The target is a two-component response regulator (FixJ domain-like) from Methylobacteriaceae: MSTPLPSPIYVVDDDPAVLQSLCFLLEGEGHRVEAFGSGACVLAAFPGPEPHYIVVDYVMPAMDGIEVFSRLRALDVRAPVVLMTGDPGVSVRRRAREIGLPLIEKPLAYEPLLAMLATGVVLSPNASP

The starting binder is a nanobody: EVQLVESGGGLVRAGGSLRLSCAASLRGYSFSDSAFGWFRQDPGKEREFVAAIDAGDGSTSYPDSVKGRFTISKDNARNAVYLQMNNLKPEDTAVYYCAVFVNDPSTGRYYTYWGQGTQVTVSS

In silico complex, binder last:
């Protein structure tokens, strides 16, 4: 009897060095990781199996991380999402808050990301009727 | 299929040197478009980053714990990376793993592959 593979963490960033660092970190902690070089790339995985978590960079060419989040939700992808940014200004923080998208700063203090993954806490907006 | 084979581990006295090798078979991926890393792990502890190299432009990265003592290098012709470890200390004792980070250009996805590890033991 085979054991099902755990749901992967999806990591989305146009910077290969960031993808490498996150993949090495998360796989070293025992997580299965799938990495994507663009928003279009990760959106193409759906419809499909839901990942355990999605970590998406904000600043990317063509499609930023907020738009990626919006499109994922429009596709009825319910996986928890966290936004990464290197310089969160007032506008980015306000936009993320309005849609209930948790935000972490680059360079990553990986402890908050690992804590989120370990607890399964989702900092999504309260979906009021 | 990607395969990574580490070699060069062994027993060495404190202050000594070792050179680890990682021979890569990257079926379907370009060596020059890949990034390689060395990691180490003691039983029951978390895996620790040791060194990384971009096989294309040769840029390298090290944590403070090994900087100045360890050097990662590459040989594109042999599809290999190396870790030169000098001035070894007992706390460097661990299983050392090679890893490679590759991109599939047809899908835009990235993958990480790991070797089986090689034991390094530093005696006082």
């Amino acid at each position: 009897m085979s054991t099902p593979l755990p749901s992967p963490i999806y990591v989305v960033d146009d910077d290969p060095a960031v993808l490498q660092s996150l993949c090495f970190l998360l796989e070293g902690e025992g997580h299965r990781v799938e990495a994507f070089g663009s928003g279009a790339c990760v959106l193409a995985a759906f419809p499909g199996p839901e990942p355990h978590y999605i970590v998406v960079d904000y600043v990317m060419p063509a499609m930023d991380g907020i738009e990626v989040f919006s499109r994922l939700r429009a596709l009825d992808v319910r996986a928890p999402v966290v936004l990464m940014t290197g310089d969160p200004g007032v506008s980015v923080r306000r936009r993320a808050r309005e849609i209930g998208l948790p935000l972490i700063e680059k360079p990553l203090a990986y402890e908050p990301l690992l804590a989120m993954l370990a607890t399964g806490v989702v900092l999504s907006p309260n979906a009021s009727p | 299929e990607v395969q990574l084979v580490e070699s060069g581990g062994g027993l060495v006295r404190a202050g000594g040197s070792l050179r680890l090798s990682c021979a890569a078979s990257l079926r379907g991926y370009s060596f020059s478009d890949s990034a390689f890393g060395w990691f180490r792990q003691d039983p029951g502890k978390e895996r620790e980053f040791v060194a990384a190299i971009d096989a294309g432009d040769g840029s390298t990265s090290y944590p403070d714990s090994v900087k100045g003592r360890f050097t990662i290098s590459k040989d594109n012709a042999r599809n290999a990376v190396y870790l030169q470890m000098n001035n070894l200390k007992p706390e460097d004792t661990a299983v050392y793993y090679c890893a490679v980070f590759v991109n599939d250009p047809s899908t835009g996805r990235y993958y990480t592959y790991w070797g089986q590890g090689t034991q390094v033991t530093v005696s006082s």

The site spans a target helix bearing L19, Q20, C23, F24 and E27, and a strand bearing E34, A35 and F36. The binder's CDR3 reaches both. Numbering is sequential along each chain rather than by an antibody scheme. All structures and binding outcomes here are computed, not measured. Each variant is built on the best design so far, called the template.

## I53S

Problem: Binder I53, in CDR2, has no consistent target contact. What does serine do here?

Solution: Predicted binding is improved, and the swap is kept. S53 only grazes target Q20, so the benefit may lie in how the loop settles.

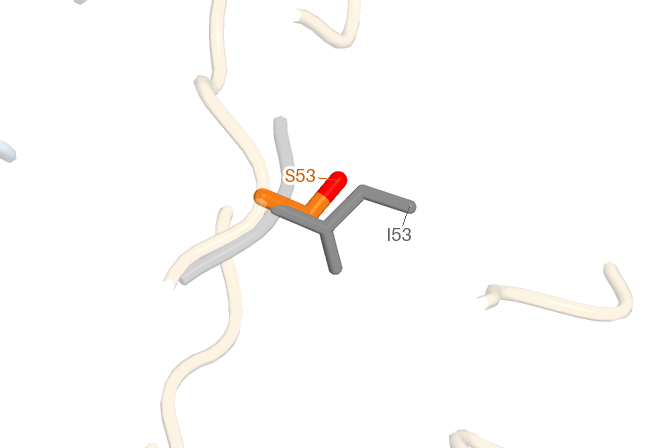
I53S, with no target residue near enough to draw; close-ups show old side chains gray, new ones orange and target residues blue. Only one of the repeated predictions is pictured each time, with dashes for its possible hydrogen bonds; the text goes by what most predictions agree on, which may be fewer bonds.

## Y111T

Problem: Binder Y111, in CDR3, also lacks a steady partner. How does threonine compare?

Solution: It comes out behind in the prediction and is dropped. T111 finds no partner either, while binder T112 and W114 lose their packing against target E27. The ring may help position its neighbors.

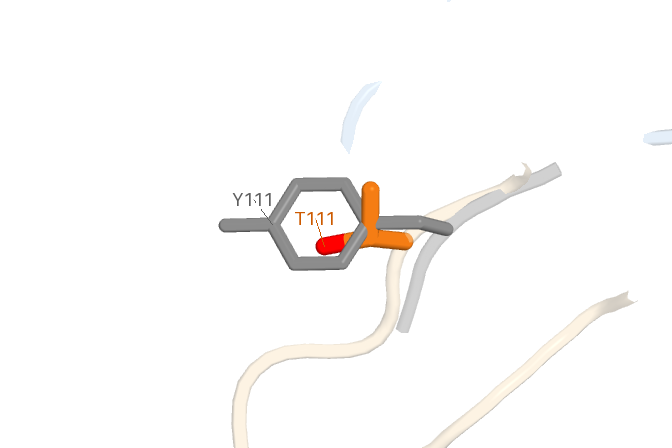
Y111T, with no target residue in drawing range.

## S53T, A55L and F101Y

Problem: Binder S53 and A55 brush target Q20, while F101 in CDR3 rests against target L19, Q20, C23, F24 and A35. What follows from swapping all three?

Solution: The calculation strongly disfavors the variant, so the template stays. No reliable pose emerges. Burying a tyrosine hydroxyl in a largely nonpolar patch could be costly, but no swap is isolated.

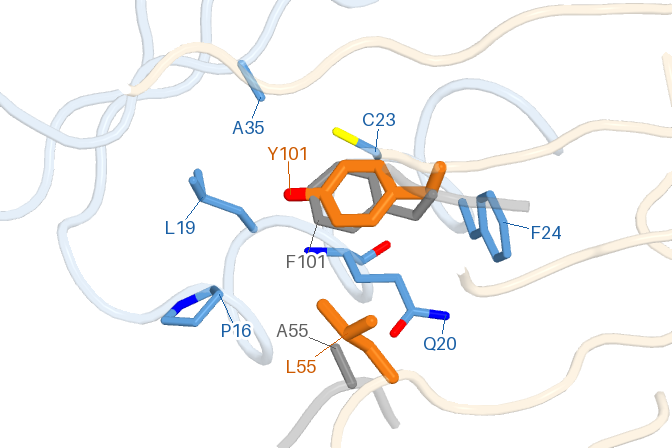
F101Y and A55L with target P16, L19, Q20, C23, F24 and A35.

## D54N, R109K and Y110T

Problem: Binder D54 skims target A17 and Q20. In CDR3, R109 forms a salt bridge with target E34 and leans on target F36, while Y110 meets target P16, L19 and A35. How do these swaps fare together?

Solution: Predicted binding is greatly reduced, and none is kept. The pose is uncertain. Losing the ring or the arginine head may loosen the hold on the strand.

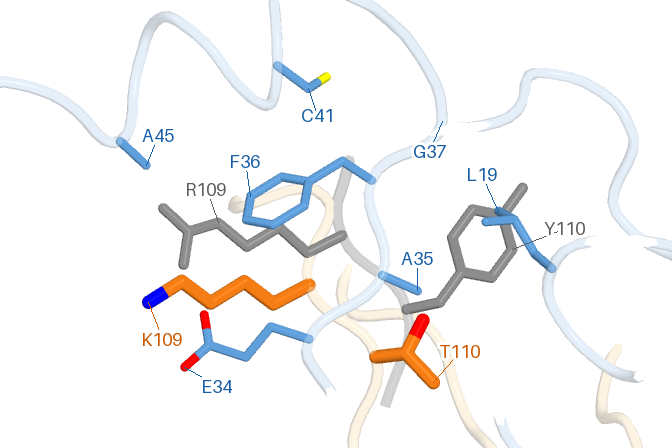
Y110T and R109K with target residues including L19, E34, A35 and F36.

## D54N

Problem: What if only binder D54, in CDR2 beside target A17 and Q20, becomes asparagine?

Solution: This is expected to enhance affinity and joins the template. N54 still brushes target Q20, and binder A55 gains contact with target P16. Removing the charge may let CDR2 sit closer. The previous loss therefore probably involves the CDR3 swaps.

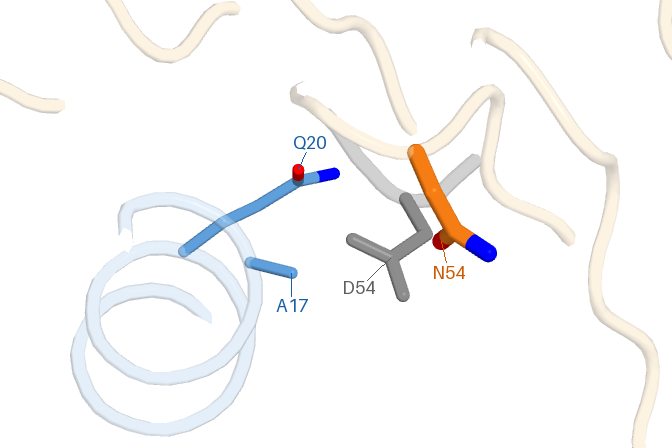
D54N with target A17 and Q20.

## T107R, Y110F and T112V

Problem: In CDR3, T107 grazes target C41, Y110 meets target P16, L19 and the A35 backbone, and T112 lies on target F24 and E27. What do these three swaps bring?

Solution: The variant comes out ahead in the prediction and becomes the template. R107 has no steady partner. F110 contacts target L19 and A35, keeping the backbone hydrogen bond, and V112 adds target C23. Binder R109 and Y111 gain packing against target E34. Shedding two hydroxyls plausibly suits this nonpolar surface, though credit cannot be divided.

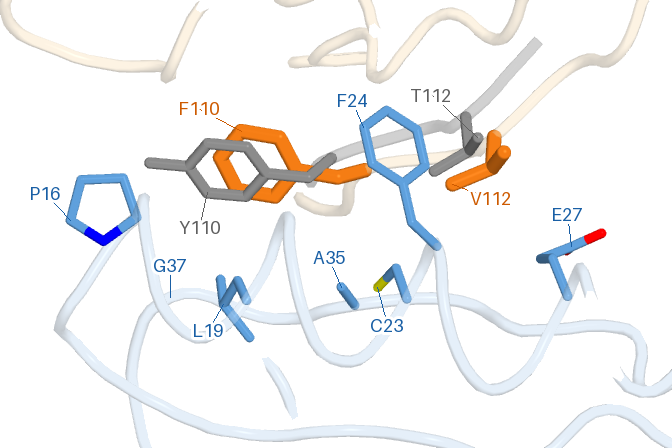
Y110F and T112V with target residues including L19, C23, F24, E27 and A35.

## G37Y, A99Y and G108I

Problem: Binder G37 in CDR1 skims target F24, and A99 in CDR3 presses on it. Binder G108 brushes target A35, F36 and C41. What happens when all three grow?

Solution: The variant is predicted to destabilize the complex severely and is discarded. It has no dependable pose, perhaps because at least one new side chain is too bulky.

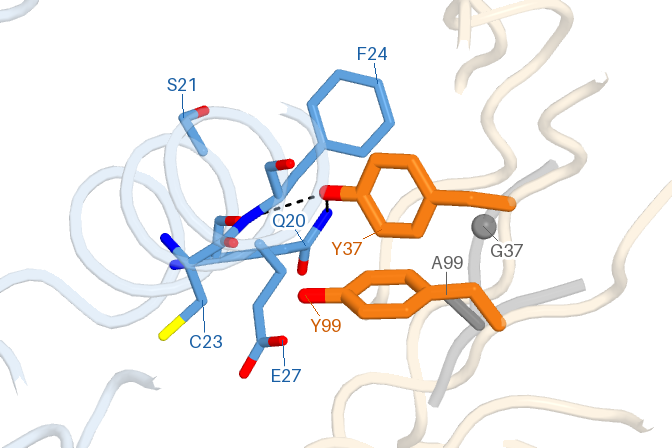
A99Y and G37Y with target Q20, S21, C23, F24 and E27.

## R109K

Problem: Binder R109 lies against target E34 and F36, pairing with the glutamate's charge. How does lysine compare?

Solution: It falls far behind in the prediction, so arginine stays. K109 retains the salt bridge and the contact with target F36, but loses packing against target E34. Arginine's broad, flat head apparently supplies more than charge.

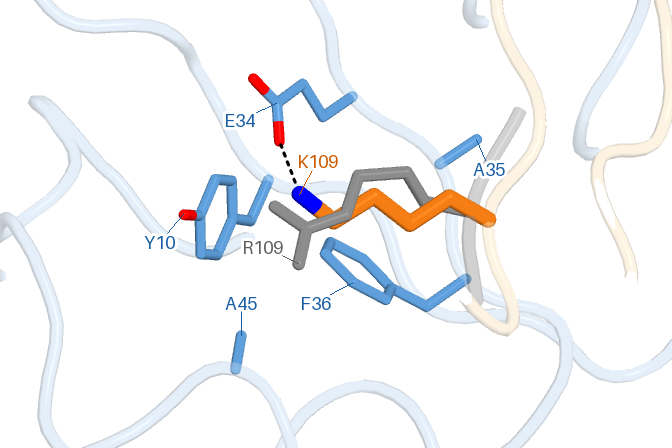
R109K with target Y10, E34, A35, F36 and A45.

## F36H

Problem: Binder F36, in CDR1, lightly touches target Q20 and F24. What does histidine do?

Solution: Predicted binding is essentially unchanged, and the template stands. H36 makes the same faint contacts, suggesting that another flat ring can serve.

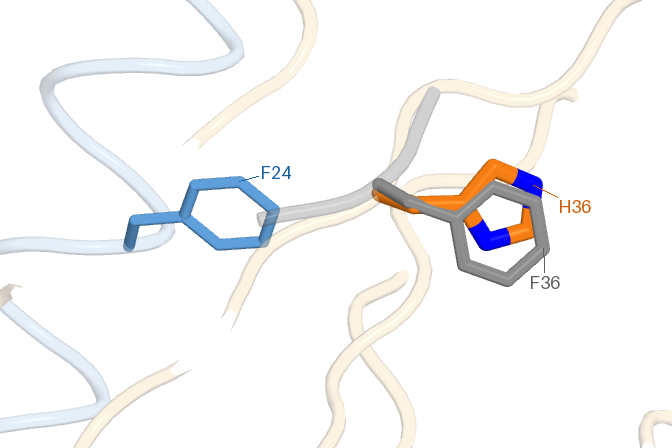
F36H with target F24.

## Y111K

Problem: Binder Y111 now rests on target E34. What about lysine beside this acid?

Solution: The swap is expected to reduce affinity sharply and is dropped. K111 makes no lasting target contact, while binder framework E46 comes against target E29, a like charge. The ring probably provides support that a flexible chain cannot.

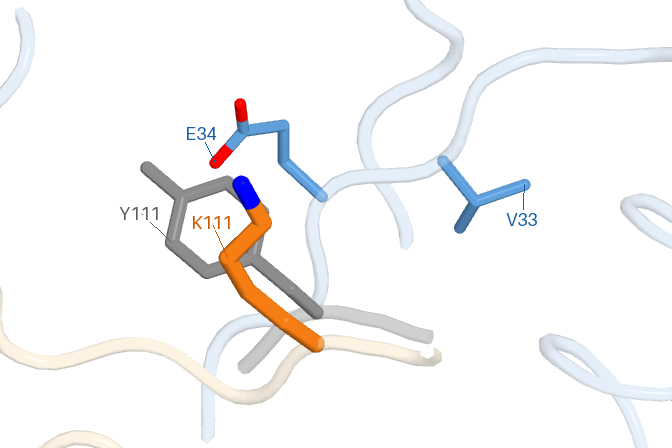
Y111K with target V33 and E34.

## R109Y

Problem: How does tyrosine fare in place of binder R109, against target E34 and F36?

Solution: The calculation heavily disfavors it, and the template is retained. No trustworthy pose results. Tyrosine is flat but cannot form the salt bridge, which may explain the loss.

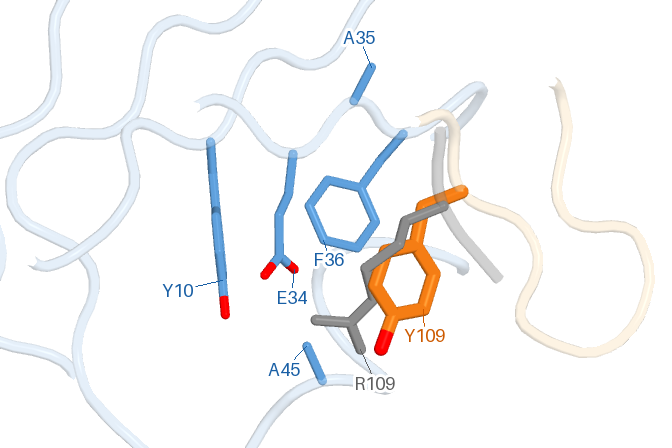
R109Y with target Y10, E34, A35, F36 and A45.

## R109G

Problem: What if binder R109, the partner of target E34 and F36, becomes glycine?

Solution: Predicted binding drops steeply, and arginine again stays. The pose is unresolved. Glycine offers neither charge nor side-chain packing, and may also loosen the loop.

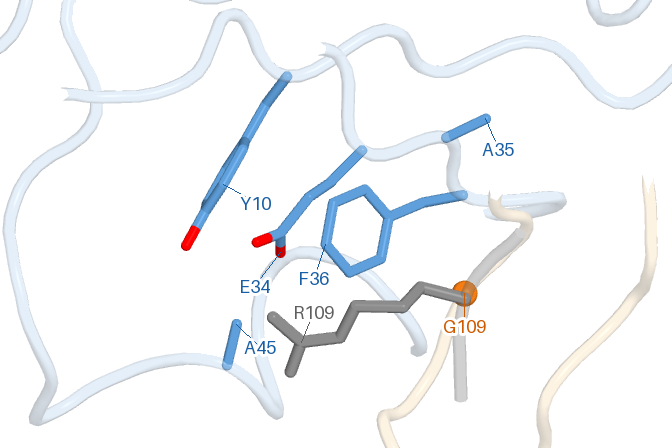
R109G with target Y10, E34, A35, F36 and A45.

## A99L

Problem: Binder A99 sets its methyl group against target F24. What does leucine change?

Solution: It is predicted to stabilize the complex and is carried forward. L99 stays on target F24, binder F39 gains target G28, and binder R47 hydrogen-bonds to the backbone of target E27. Leucine likely fills space that alanine leaves empty, without tyrosine's rigid bulk.

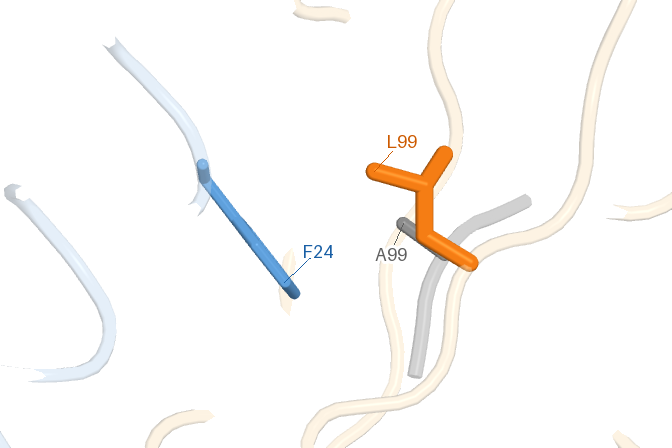
A99L with target F24.

## A35P, A55M and F101L

Problem: Binder A35 in CDR1 touches target Q20, binder A55 meets target P16 and Q20, and binder F101 covers target L19, Q20, C23 and F24. How does this combination fare?

Solution: The calculation favors it, and all three swaps enter the template. P35 and M55 keep the old contacts, including the latter's backbone hydrogen bond to target Q20. L101 gives up target L19, binder V112 leaves target C23 and F24, and binder R47 loses its hydrogen bond. These contacts do not explain the gain, though proline might stiffen CDR1.

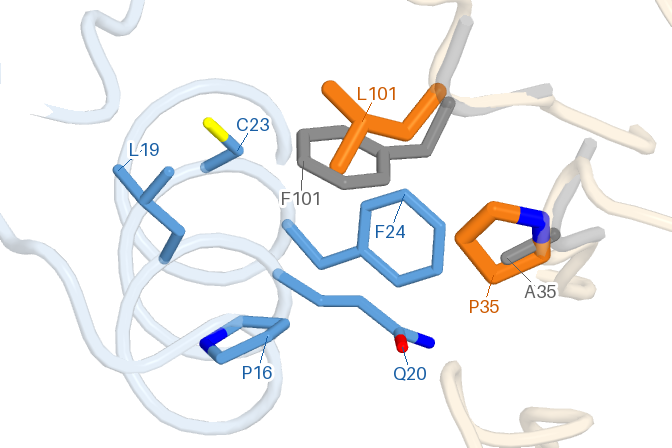
F101L and A35P with target P16, L19, Q20, C23 and F24.

## F36V

Problem: Binder F36 still only grazes target Q20 and F24. What is the effect of valine?

Solution: Predicted binding is much reduced, so phenylalanine remains. V36 skims target F24, and binder V112 regains target C23. Such small shifts hardly account for the result. Since histidine is tolerated, a ring may support the binder's own structure.

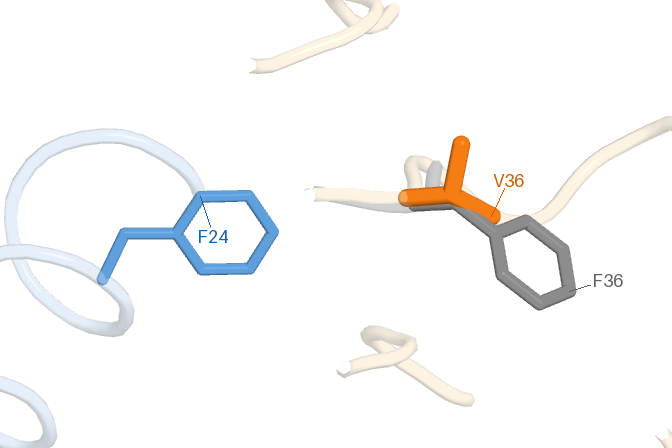
F36V with target F24.

## N54Q

Problem: Binder N54 brushes target Q20. What does a longer amide do?

Solution: The variant comes out about level in the prediction and is not adopted. Q54 reaches target A17, and binder R109 hydrogen-bonds to target Y10. These extra contacts seem to bring little net benefit.

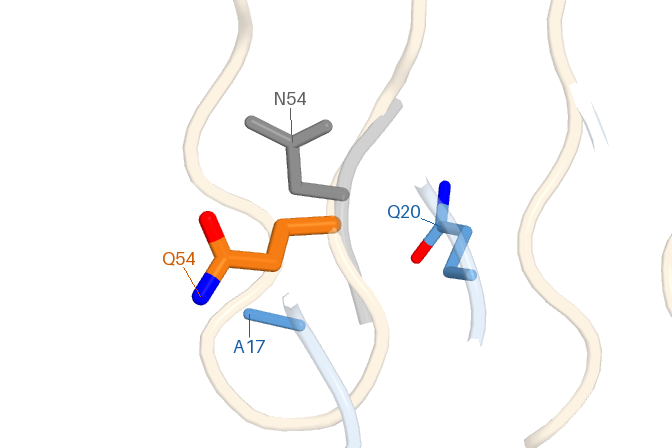
N54Q with target A17 and Q20.

## N54Y, L101N and G108Y

Problem: Binder N54 grazes target Q20, binder L101 sits on target Q20, C23 and F24, and binder G108 skims target A35, F36 and C41. What do these swaps yield?

Solution: Expected affinity is far lower, and the template stands. No convincing pose is found. A polar amide on the helix's nonpolar patch, or crowding from either tyrosine, could be responsible.

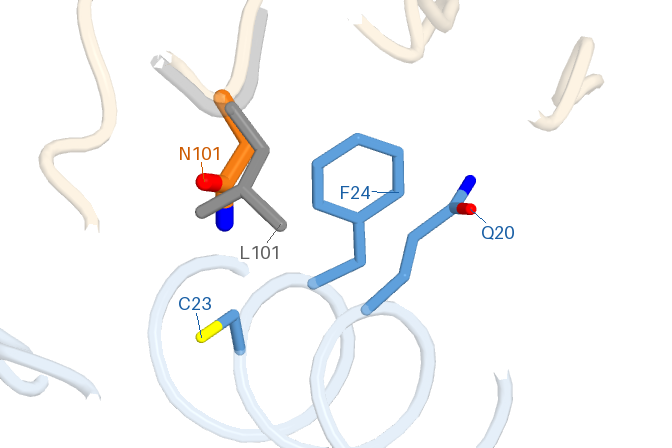
L101N, laid onto the template's pose, with target Q20, C23 and F24.

## What this target wants

The best design, far ahead of the start in the prediction, is: EVQLVESGGGLVRAGGSLRLSCAASLRGYSFSDSPFGWFRQDPGKEREFVAASNMGDGSTSYPDSVKGRFTISKDNARNAVYLQMNNLKPEDTAVYYCLVLVNDPSRGRFYVYWGQGTQVTVSS

It carries A35P, I53S, D54N, A55M, A99L, F101L, T107R, Y110F and T112V, and its interface is modelled with confidence.

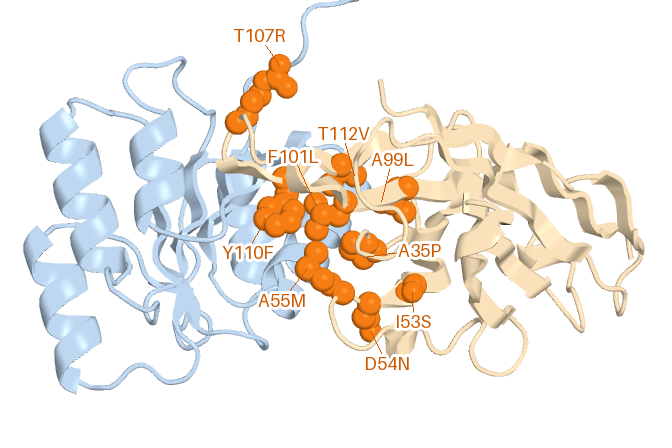
The final complex, with the target pale blue, the binder pale orange and side chains changed from the start as orange spheres.

Along the target strand, the predictions favor arginine at binder position 109 against target E34 and F36, followed by rings at 110 and 111, with the backbone of 110 hydrogen-bonded to target A35. Around target F24, they favor nonpolar side chains, such as leucines at binder 99 and 101 alongside framework F39. Binder V112 and W114 cover target E27. Near target Q20, they favor serine at binder 53 and a neutral amide at 54, with CDR2's backbone supplying hydrogen bonds.

The predictions argue against replacing binder R109, even with lysine, or removing the rings at binder 36 and 111. Polar groups at binder 101 and bulk at glycines 37 and 108 also look risky, although that evidence comes only from combined swaps.